Side-chain recognition between a minibinder and a gluconate 2-dehydrogenase subunit 3 family protein

The target is a gluconate 2-dehydrogenase subunit 3 family protein from Acidobacteriota. Its binding site is built mainly from helices and their adjoining loops, and presents a mixture of aromatic, aliphatic, polar and charged side chains.

Target sequence: MQRREALKLLAGAAAMPLLSHSAFGLFRQVHEQLPTSPALKTLNPHQDATVTTLAEIIIPQTDTPGAKEARVNEFIDVIVSEWYDAQERSIFLKGLADLDARCRDLFAHDFVDCAAKQQVQIVTELDEGLTRIREAAVPGTTRKLHRLNPEEVNFFYMMKQLTLVGYYTSEEGSEEELHYEIIPSAHGGCTPIDKKGSET

The starting design is a minibinder of 77 residues that cannot be placed on the target with confidence.

Starting sequence: MSIKFNGKLTKKEKKLYKDALDFLEKNFEISKKEKREFKEIRKFLDNADKLYPNPKIRKYMHHKYLKIIIKTTLRKL

The predicted pose of the binder on its target:
């Protein structure tokens, strides 16, 4: 397992114990406020289905719970609703709409209605796009991704980050090693995390 | 914040927030604006009752500062 190299939920080498404790406490409090009955604050039912499907592709159920069972979609709804500012919220919600538009263009369906293979294909392309944007910020790196615009990369960065944080601070995920793997497998060793906040 | 933190800062919460700020400063480039925000938060963690004796105002400031910590952590990850 390439958990430290993935740097998912704060899996950086020297900071793991402190980060795990600090990040767990802050985001655990978000989990504790999740309603006993599902009551979305910002996401509509379609957006919620999209987020749920995306999160489960990022952290699928295996012999351990996936992101859906960990209620990552509800965690994301709270973060987007209460903790994002208006610009961040707009980027995230527009990203969900842009994902559907791309899926309609490629496959004639909204993301949630695409075949599972098509859904995995799109998520894989978004994740590869994050990797290429990070590499493109280094001089001498090859061309920018013409298939993806910067806003799609910004959205998926937010989505992946919220999924990882939401999962590994949940009860279901907090006792697991970081099992993050996009299907097909993403590169281990580096996170595709950039200073996304600085671009927005 | 919709978490029922009740606006009270316990010793555990103060340590949790200080640890989060220490982690951010140790592991990431911190902008000039972020440095000023972190300094203000640390002062609040040490002096919340003196700075904001009114519990309603103190709860508002607690929520504001927690929002800064959460958002900054998410942006750096």
């Amino acid at each position: 397992m390439q958990r430290r190299e993935a740097l998912k939920l704060l899996a950086g080498a020297a900071a793991m114990p402190l980060l795990s404790h600090s990040a767990f406490g802050l985001f655990r409090q978000v989990h504790e406020q999740l309603p006993t009955s599902p009551a979305l604050k910002t996401l509509n039912p379609h957006q919620d289905a999209t987020v749920t499907t995306l999160a489960e592709i990022i952290i699928p159920q295996t012999d351990t719970p996936g992101a859906k069972e960990a209620r990552v979609n509800e965690f994301i709804d709270v973060i987007v609703s209460e903790w994002y500012d208006a610009q961040e919220r707009s980027i995230f919600l527009k990203g969900l709409a842009d994902l559907d538009a791309r899926c309609r263009d490629l496959f004639a369906h909204d993301f949630v209605d695409c075949a599972a293979k098509q859904q995995v294909q799109i998520v894989t392309e978004l994740d590869e796009g994050l990797t290429r944007i990070r590499e493109a910020a280094v001089p001498g790196t090859t061309r920018k991704l013409h298939r993806l615009n910067p806003e799609e990369v910004n959205f998926f960065y937010m989505m992946k980050q919220l999924t990882l944080v939401g999962y590994y601070t949940s009860e279901e995920g907090s006792e697991e090693e970081l099992h993050y793997e996009i299907i097909p497998s993403a590169h281990g060793g580096c996170t595709p995390i950039d200073k996304k906040g600085s671009e927005t | 914040m919709s978490i029922k933190f009740n606006g009270k800062l316990t010793k555990k919460e103060k340590k949790l927030y200080k640890d989060a700020l220490d982690f951010l400063e140790k592991n990431f480039e911190i902008s000039k604006k972020e440095k000023r925000e972190f300094k203000e938060i640390r002062k609040f963690l040490d002096n919340a009752d003196k700075l904001y004796p009114n519990p309603k105002i103190r709860k508002y400031m607690h929520h504001k500062y927690l929002k800064i910590i959460i958002k900054t952590t998410l942006r750096k990850l």

All structures and effects on binding described here are predicted by computation, and none has been measured at the bench. Each mutant is made from the best design so far, called the incumbent, and compared with it. Substitutions are always in the binder.

1. Lys71 to Arg, in helix 3, is predicted to be advantageous, and the mutant becomes the incumbent. The binder now takes a defined position, with its Arg71 lying against target Trp83, Tyr84 and Asp85 and forming salt bridges to target Asp85 and Glu88. Lysine is also positive, so charge alone is an unlikely explanation. Arginine's broad, flat guanidinium group is probably better suited to spanning carboxylates beside aromatic rings.

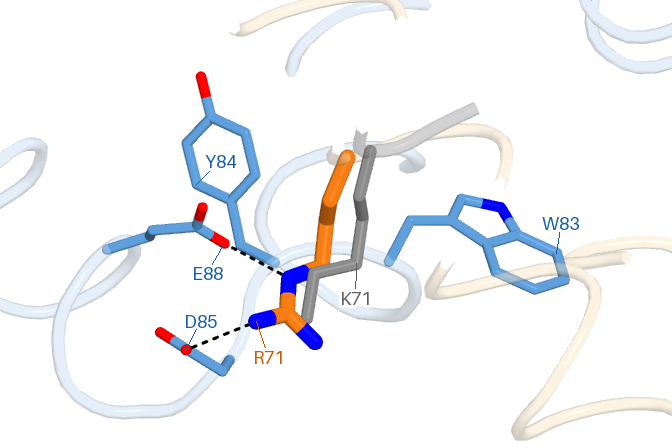
Lys71 to Arg, with the old side chain in gray, the new one in orange, and target Trp83, Tyr84, Asp85 and Glu88 in blue. These views use one predicted model apiece and draw its polar contacts as dashes; the discussion ignores those that don't recur across predictions.

2. Leu66 to Phe with Ile70 to Lys leaves computed binding about level, and the incumbent stays. In helix 3, binder Leu66 touches target Leu26 and Trp83, whereas the phenylalanine finds no lasting partner. Lysine at 70 keeps the isoleucine's contact with target Trp83 but not with Phe27. The binder shifts, bringing its Leu74 against target Tyr84 and its Leu77 against target Phe27, so gains may offset losses.

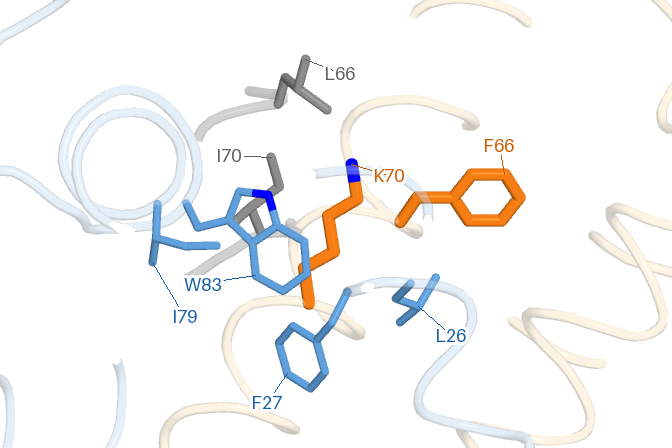
Leu66 to Phe and Ile70 to Lys, with target Leu26, Phe27, Ile79 and Trp83.

3. Ile69 to Leu ranks about the same and is not retained. Either isomer rests on target Leu26 from helix 3, as befits an exchange that preserves size and hydrophobicity. That target leucine gains a contact with binder Ala20 and loses one with binder Leu66.

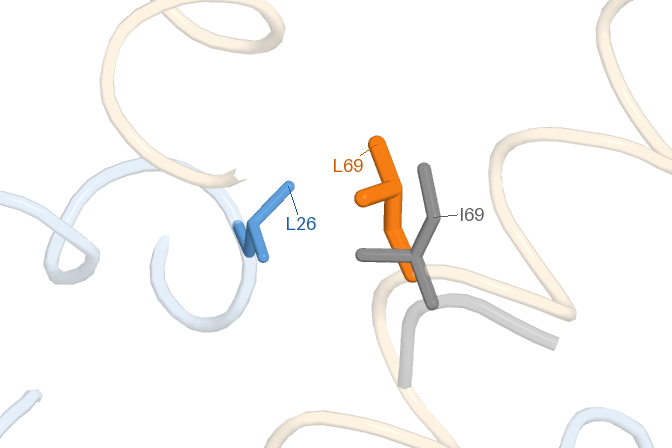
Ile69 to Leu beside target Leu26.

4. With Leu66 to Val and Ile69 to Leu together, computed binding goes up sharply, and both pass into the incumbent. Binder Val66 keeps the contact with target Trp83 and gives up target Leu26, which binder Leu69 still covers. Elsewhere, binder Ser2 gains a hydrogen bond to target Glu82, and binder Ile3 leaves target Val30. Since Leu69 alone makes little difference, the valine appears decisive, by itself or in concert with it. A shorter side chain may let the helix settle more comfortably against the tryptophan.

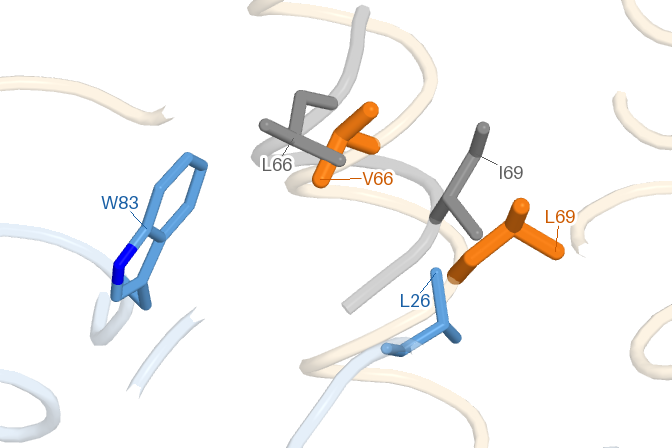
Leu66 to Val and Ile69 to Leu, with target Leu26 and Trp83.

5. The mutant combining His63 to Lys and Thr73 to Ile ranks far worse and is set aside. Binder His63, in helix 3, hydrogen-bonds to target Glu82 and lies against Trp83, while lysine only grazes them. Isoleucine at 73 keeps the threonine's contact with target Phe27 and adds Phe24, but the bond from binder Ser2 to target Glu82 disappears. Losing a ring that both packs and hydrogen-bonds is a plausible cause, although neither substitution is tested alone.

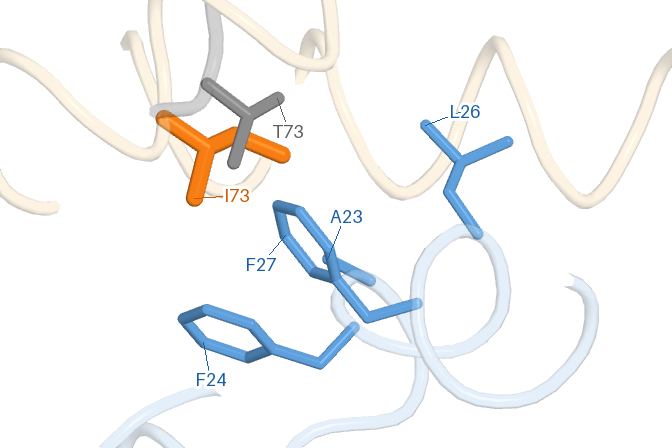
Thr73 to Ile, with target Ala23, Phe24, Leu26 and Phe27.

6. Phe23 to Tyr, in helix 1, is predicted to be tolerated, without displacing the incumbent. The phenylalanine sits against target His21 and Ala23. The tyrosine instead meets target Leu18 and Ser22 and hydrogen-bonds to the Leu18 backbone, while binder Leu77 loses target Phe24. An added hydrogen bond need not bring a net gain, perhaps because its partners must first give up water.

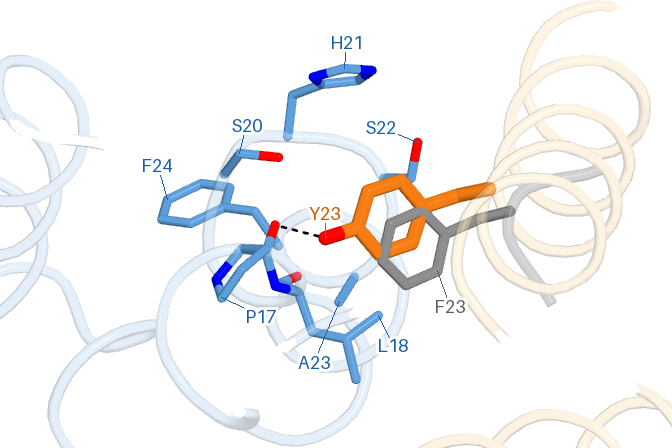
Phe23 to Tyr, with target residues including Leu18, His21, Ser22 and Ala23.

7. Met1 to Asp leaves computed binding essentially unchanged and is not carried forward. The methionine only brushes target Gln33, Lys41 and Glu82. The aspartate makes a backbone hydrogen bond with target Gln29 but approaches the like charge of target Glu32. Binder Phe5 replaces Ile3 against target Trp83, and binder Ser2 loses its bond to target Glu82. The binder's N-terminal segment seems able to trade contacts at little cost.

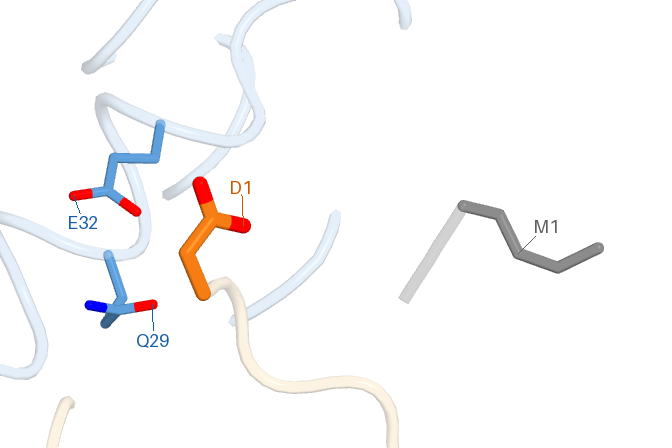
Met1 to Asp near target Gln29 and Glu32, with the old binder laid onto the new pose.

8. Phe23 to Val with Leu69 to Lys is predicted to be severely damaging, so the incumbent stands. Beforehand, binder Phe23 touches target His21 and Ala23, and binder Leu69 covers target Leu26. The mutant has no reliable placement from which to read contacts. A charge facing the target's leucine could be costly, as could the loss of the aromatic ring, and the effects cannot be separated.

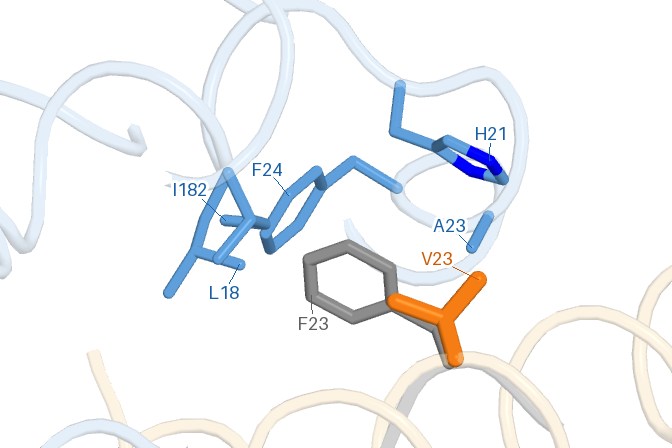
Phe23 to Val, with the mutant laid onto the earlier design's pose near target Leu18, His21, Ala23 and Phe24.

9. Computed binding goes down steeply for Ser2 to Thr with Leu69 to Tyr, and neither is kept. The incumbent's Ser2 bonds to target Glu82 and its Leu69 meets target Leu26, but the mutant's position is uncertain. Mutant 7 loses the serine's bond without penalty, so suspicion falls more on the tyrosine, which may be too large for a place that accepts leucine or isoleucine.

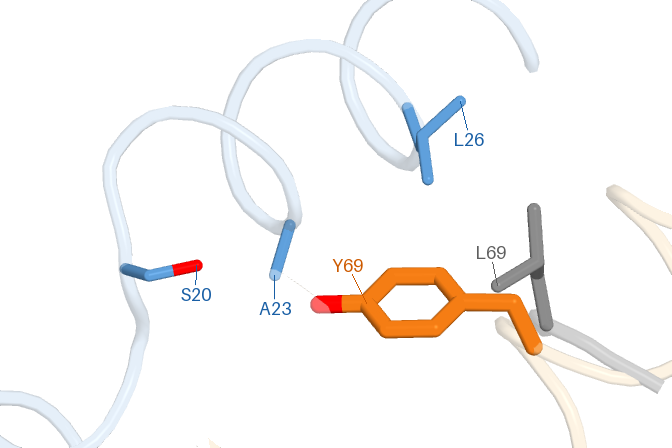
Leu69 to Tyr, with target Ser20, Ala23 and Leu26.

10. Leu74 to Val ranks far worse, leaving the incumbent in place. From helix 3, the leucine reaches target Phe27 and Leu162; with valine, no dependable complex emerges. Both side chains are hydrophobic, so shape is the likely issue. Valine is shorter and branches next to the backbone, and it probably fills this space less well.

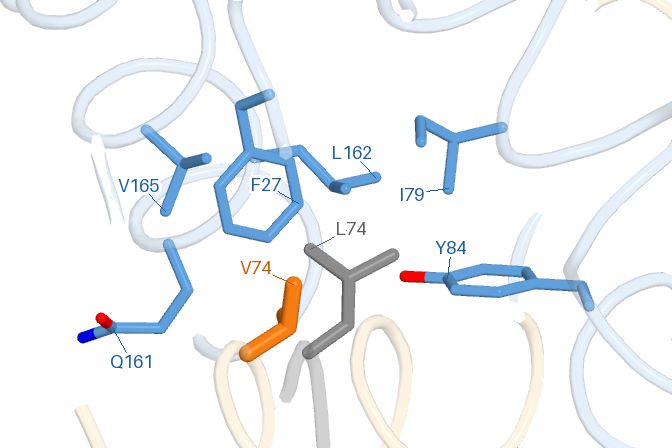
Leu74 to Val, with target residues including Phe27, Gln161, Leu162 and Val165.

11. Pairing Ala20 to Phe with His63 to Lys is predicted to be highly damaging, and the pair is dropped. In the incumbent, Ala20 of helix 1 scarcely reaches target Ala23 and Leu26, while His63 engages target Glu82 and Trp83. The mutant cannot be positioned with confidence. It shares Lys63 with mutant 5, which strengthens the case for histidine, though crowding by the new phenylalanine may contribute.

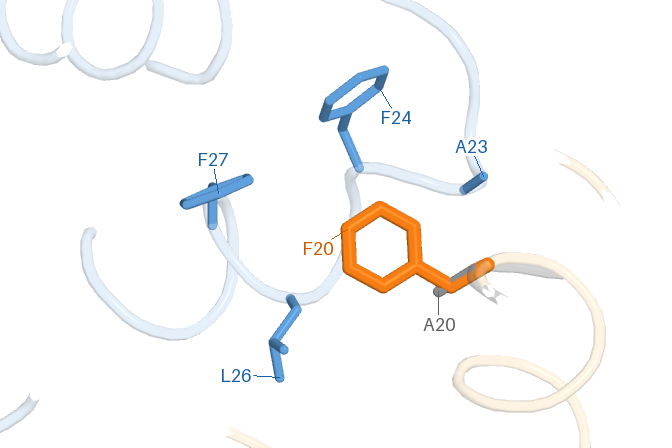
Ala20 to Phe, with target Ala23, Phe24, Leu26 and Phe27.

12. Pairing Ala20 to Leu with Asn27 to Tyr is predicted to be highly advantageous, and this mutant takes over as incumbent. Where alanine hardly reaches, binder Leu20 nestles against target Ser22, Ala23 and Leu26. Binder position 27, also in helix 1, stays peripheral, exchanging a faint contact with target Leu145 for faint ones with Pro184, Ser185 and Ala186. The binder shifts, so that its Leu16 meets target Ser22, its Phe23 target Ser20, and its Leu74 target Val165. The contacts suggest that leucine fills a gap, but a contribution from the tyrosine cannot be excluded.

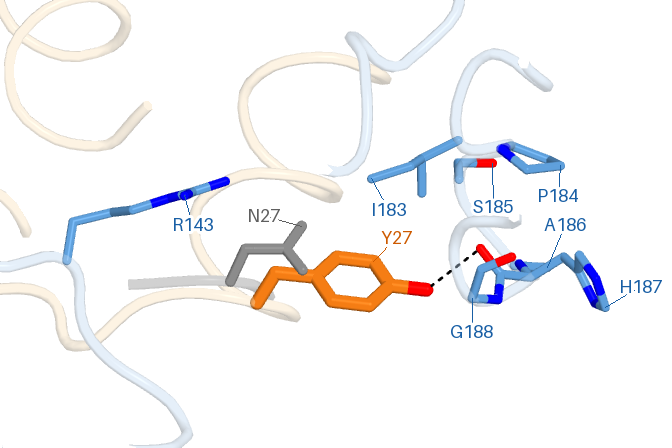
Asn27 to Tyr, with target residues including Pro184, Ser185 and Ala186.

13. Leu74 to Lys with Arg75 to Glu sends computed binding far down, and the incumbent holds. Binder Leu74 lies among target Phe27, Leu162 and Val165 and makes a backbone hydrogen bond with Gln161, while binder Arg75 skims target Glu88 and Tyr157. The mutant lacks a well-defined placement. In the old arrangement it would put a charge into a hydrophobic patch and an acid near target Glu88, and either could be unfavorable.

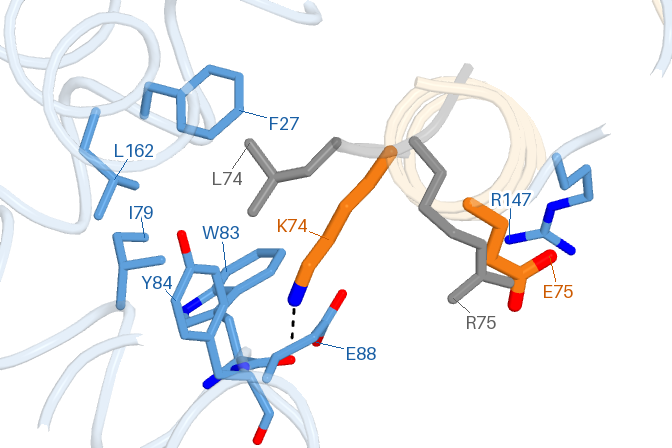
Leu74 to Lys and Arg75 to Glu, with target residues including Phe27, Glu88 and Leu162.

14. Val66 to Tyr ranks much worse and is not adopted. The valine touches only target Trp83, whereas the tyrosine also reaches target Leu26 and Gln29 and hydrogen-bonds to the Leu26 backbone. However, binder Met1, Ser2 and Ile3 lose their respective contacts with target Gln33, Glu82 and Trp83. The large ring seems to gain local contacts at the expense of the wider fit. Phenylalanine is tolerated here in mutant 2, but that comparison is against leucine and includes a second substitution.

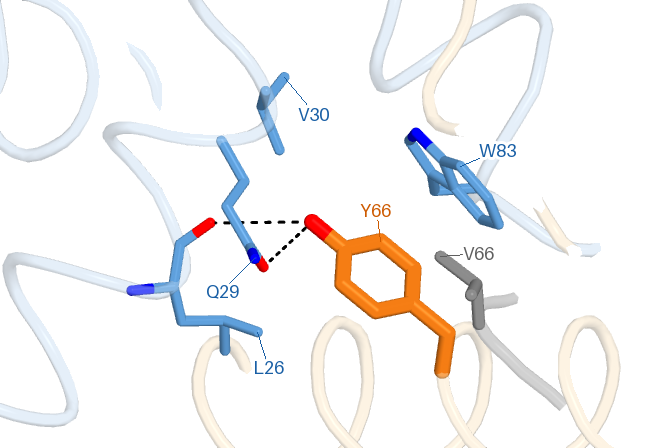
Val66 to Tyr, with target Leu26, Gln29, Val30 and Trp83.

15. For Phe23 to Leu with Leu74 to Val, computed binding goes down greatly, and the incumbent remains. Binder residue 23 moves from target Ser20 to Leu19. Binder Val74 keeps target Phe27, Leu162 and the backbone bond with Gln161, but no longer reaches Val165. Hydrogen bonds from binder Met1, Tyr17 and His63 are also lost, despite new contacts for binder Ile70, Arg75 and Leu77. The result agrees with mutant 10 in suggesting that valine is too short, although Leu23 may share responsibility.

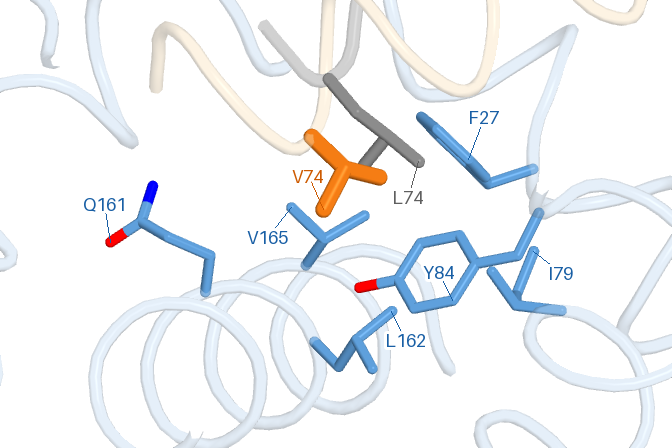
Leu74 to Val, with target Phe27, Ile79, Tyr84, Gln161, Leu162 and Val165.

The best design overall is mutant 12, which ranks far better than the start and has a confidently predicted interface. It carries Ala20 to Leu, Asn27 to Tyr, Leu66 to Val, Ile69 to Leu and Lys71 to Arg.

Final sequence: MSIKFNGKLTKKEKKLYKDLLDFLEKYFEISKKEKREFKEIRKFLDNADKLYPNPKIRKYMHHKYVKILIRTTLRKL

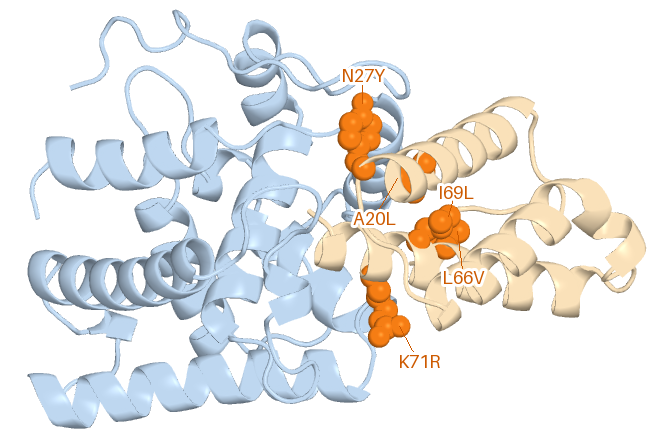
The final complex, with the target in pale blue, the binder in pale orange, and side chains that differ from the start as orange spheres.

Against this target, the predictions favor a helix with carefully sized hydrophobic side chains: a compact valine at binder position 66 against target Trp83, leucine or possibly isoleucine at 69 against target Leu26, and leucine at 74 among target Phe27, Leu162 and Val165. Beside these, they favor arginine at 71 for target Asp85 and Glu88, and probably histidine at 63 for target Glu82 and Trp83. On binder helix 1, leucine at 20, tested only alongside tyrosine at 27, extends the packing around target Leu26. Position 23 accepts phenylalanine or tyrosine, and the N-terminus allows some variation.

The predictions most clearly disfavor tyrosine at binder position 66 and valine at 74. On the less direct evidence of paired substitutions, they also argue against lysine at 63, 69 or 74, tyrosine at 69, and an acid at 75.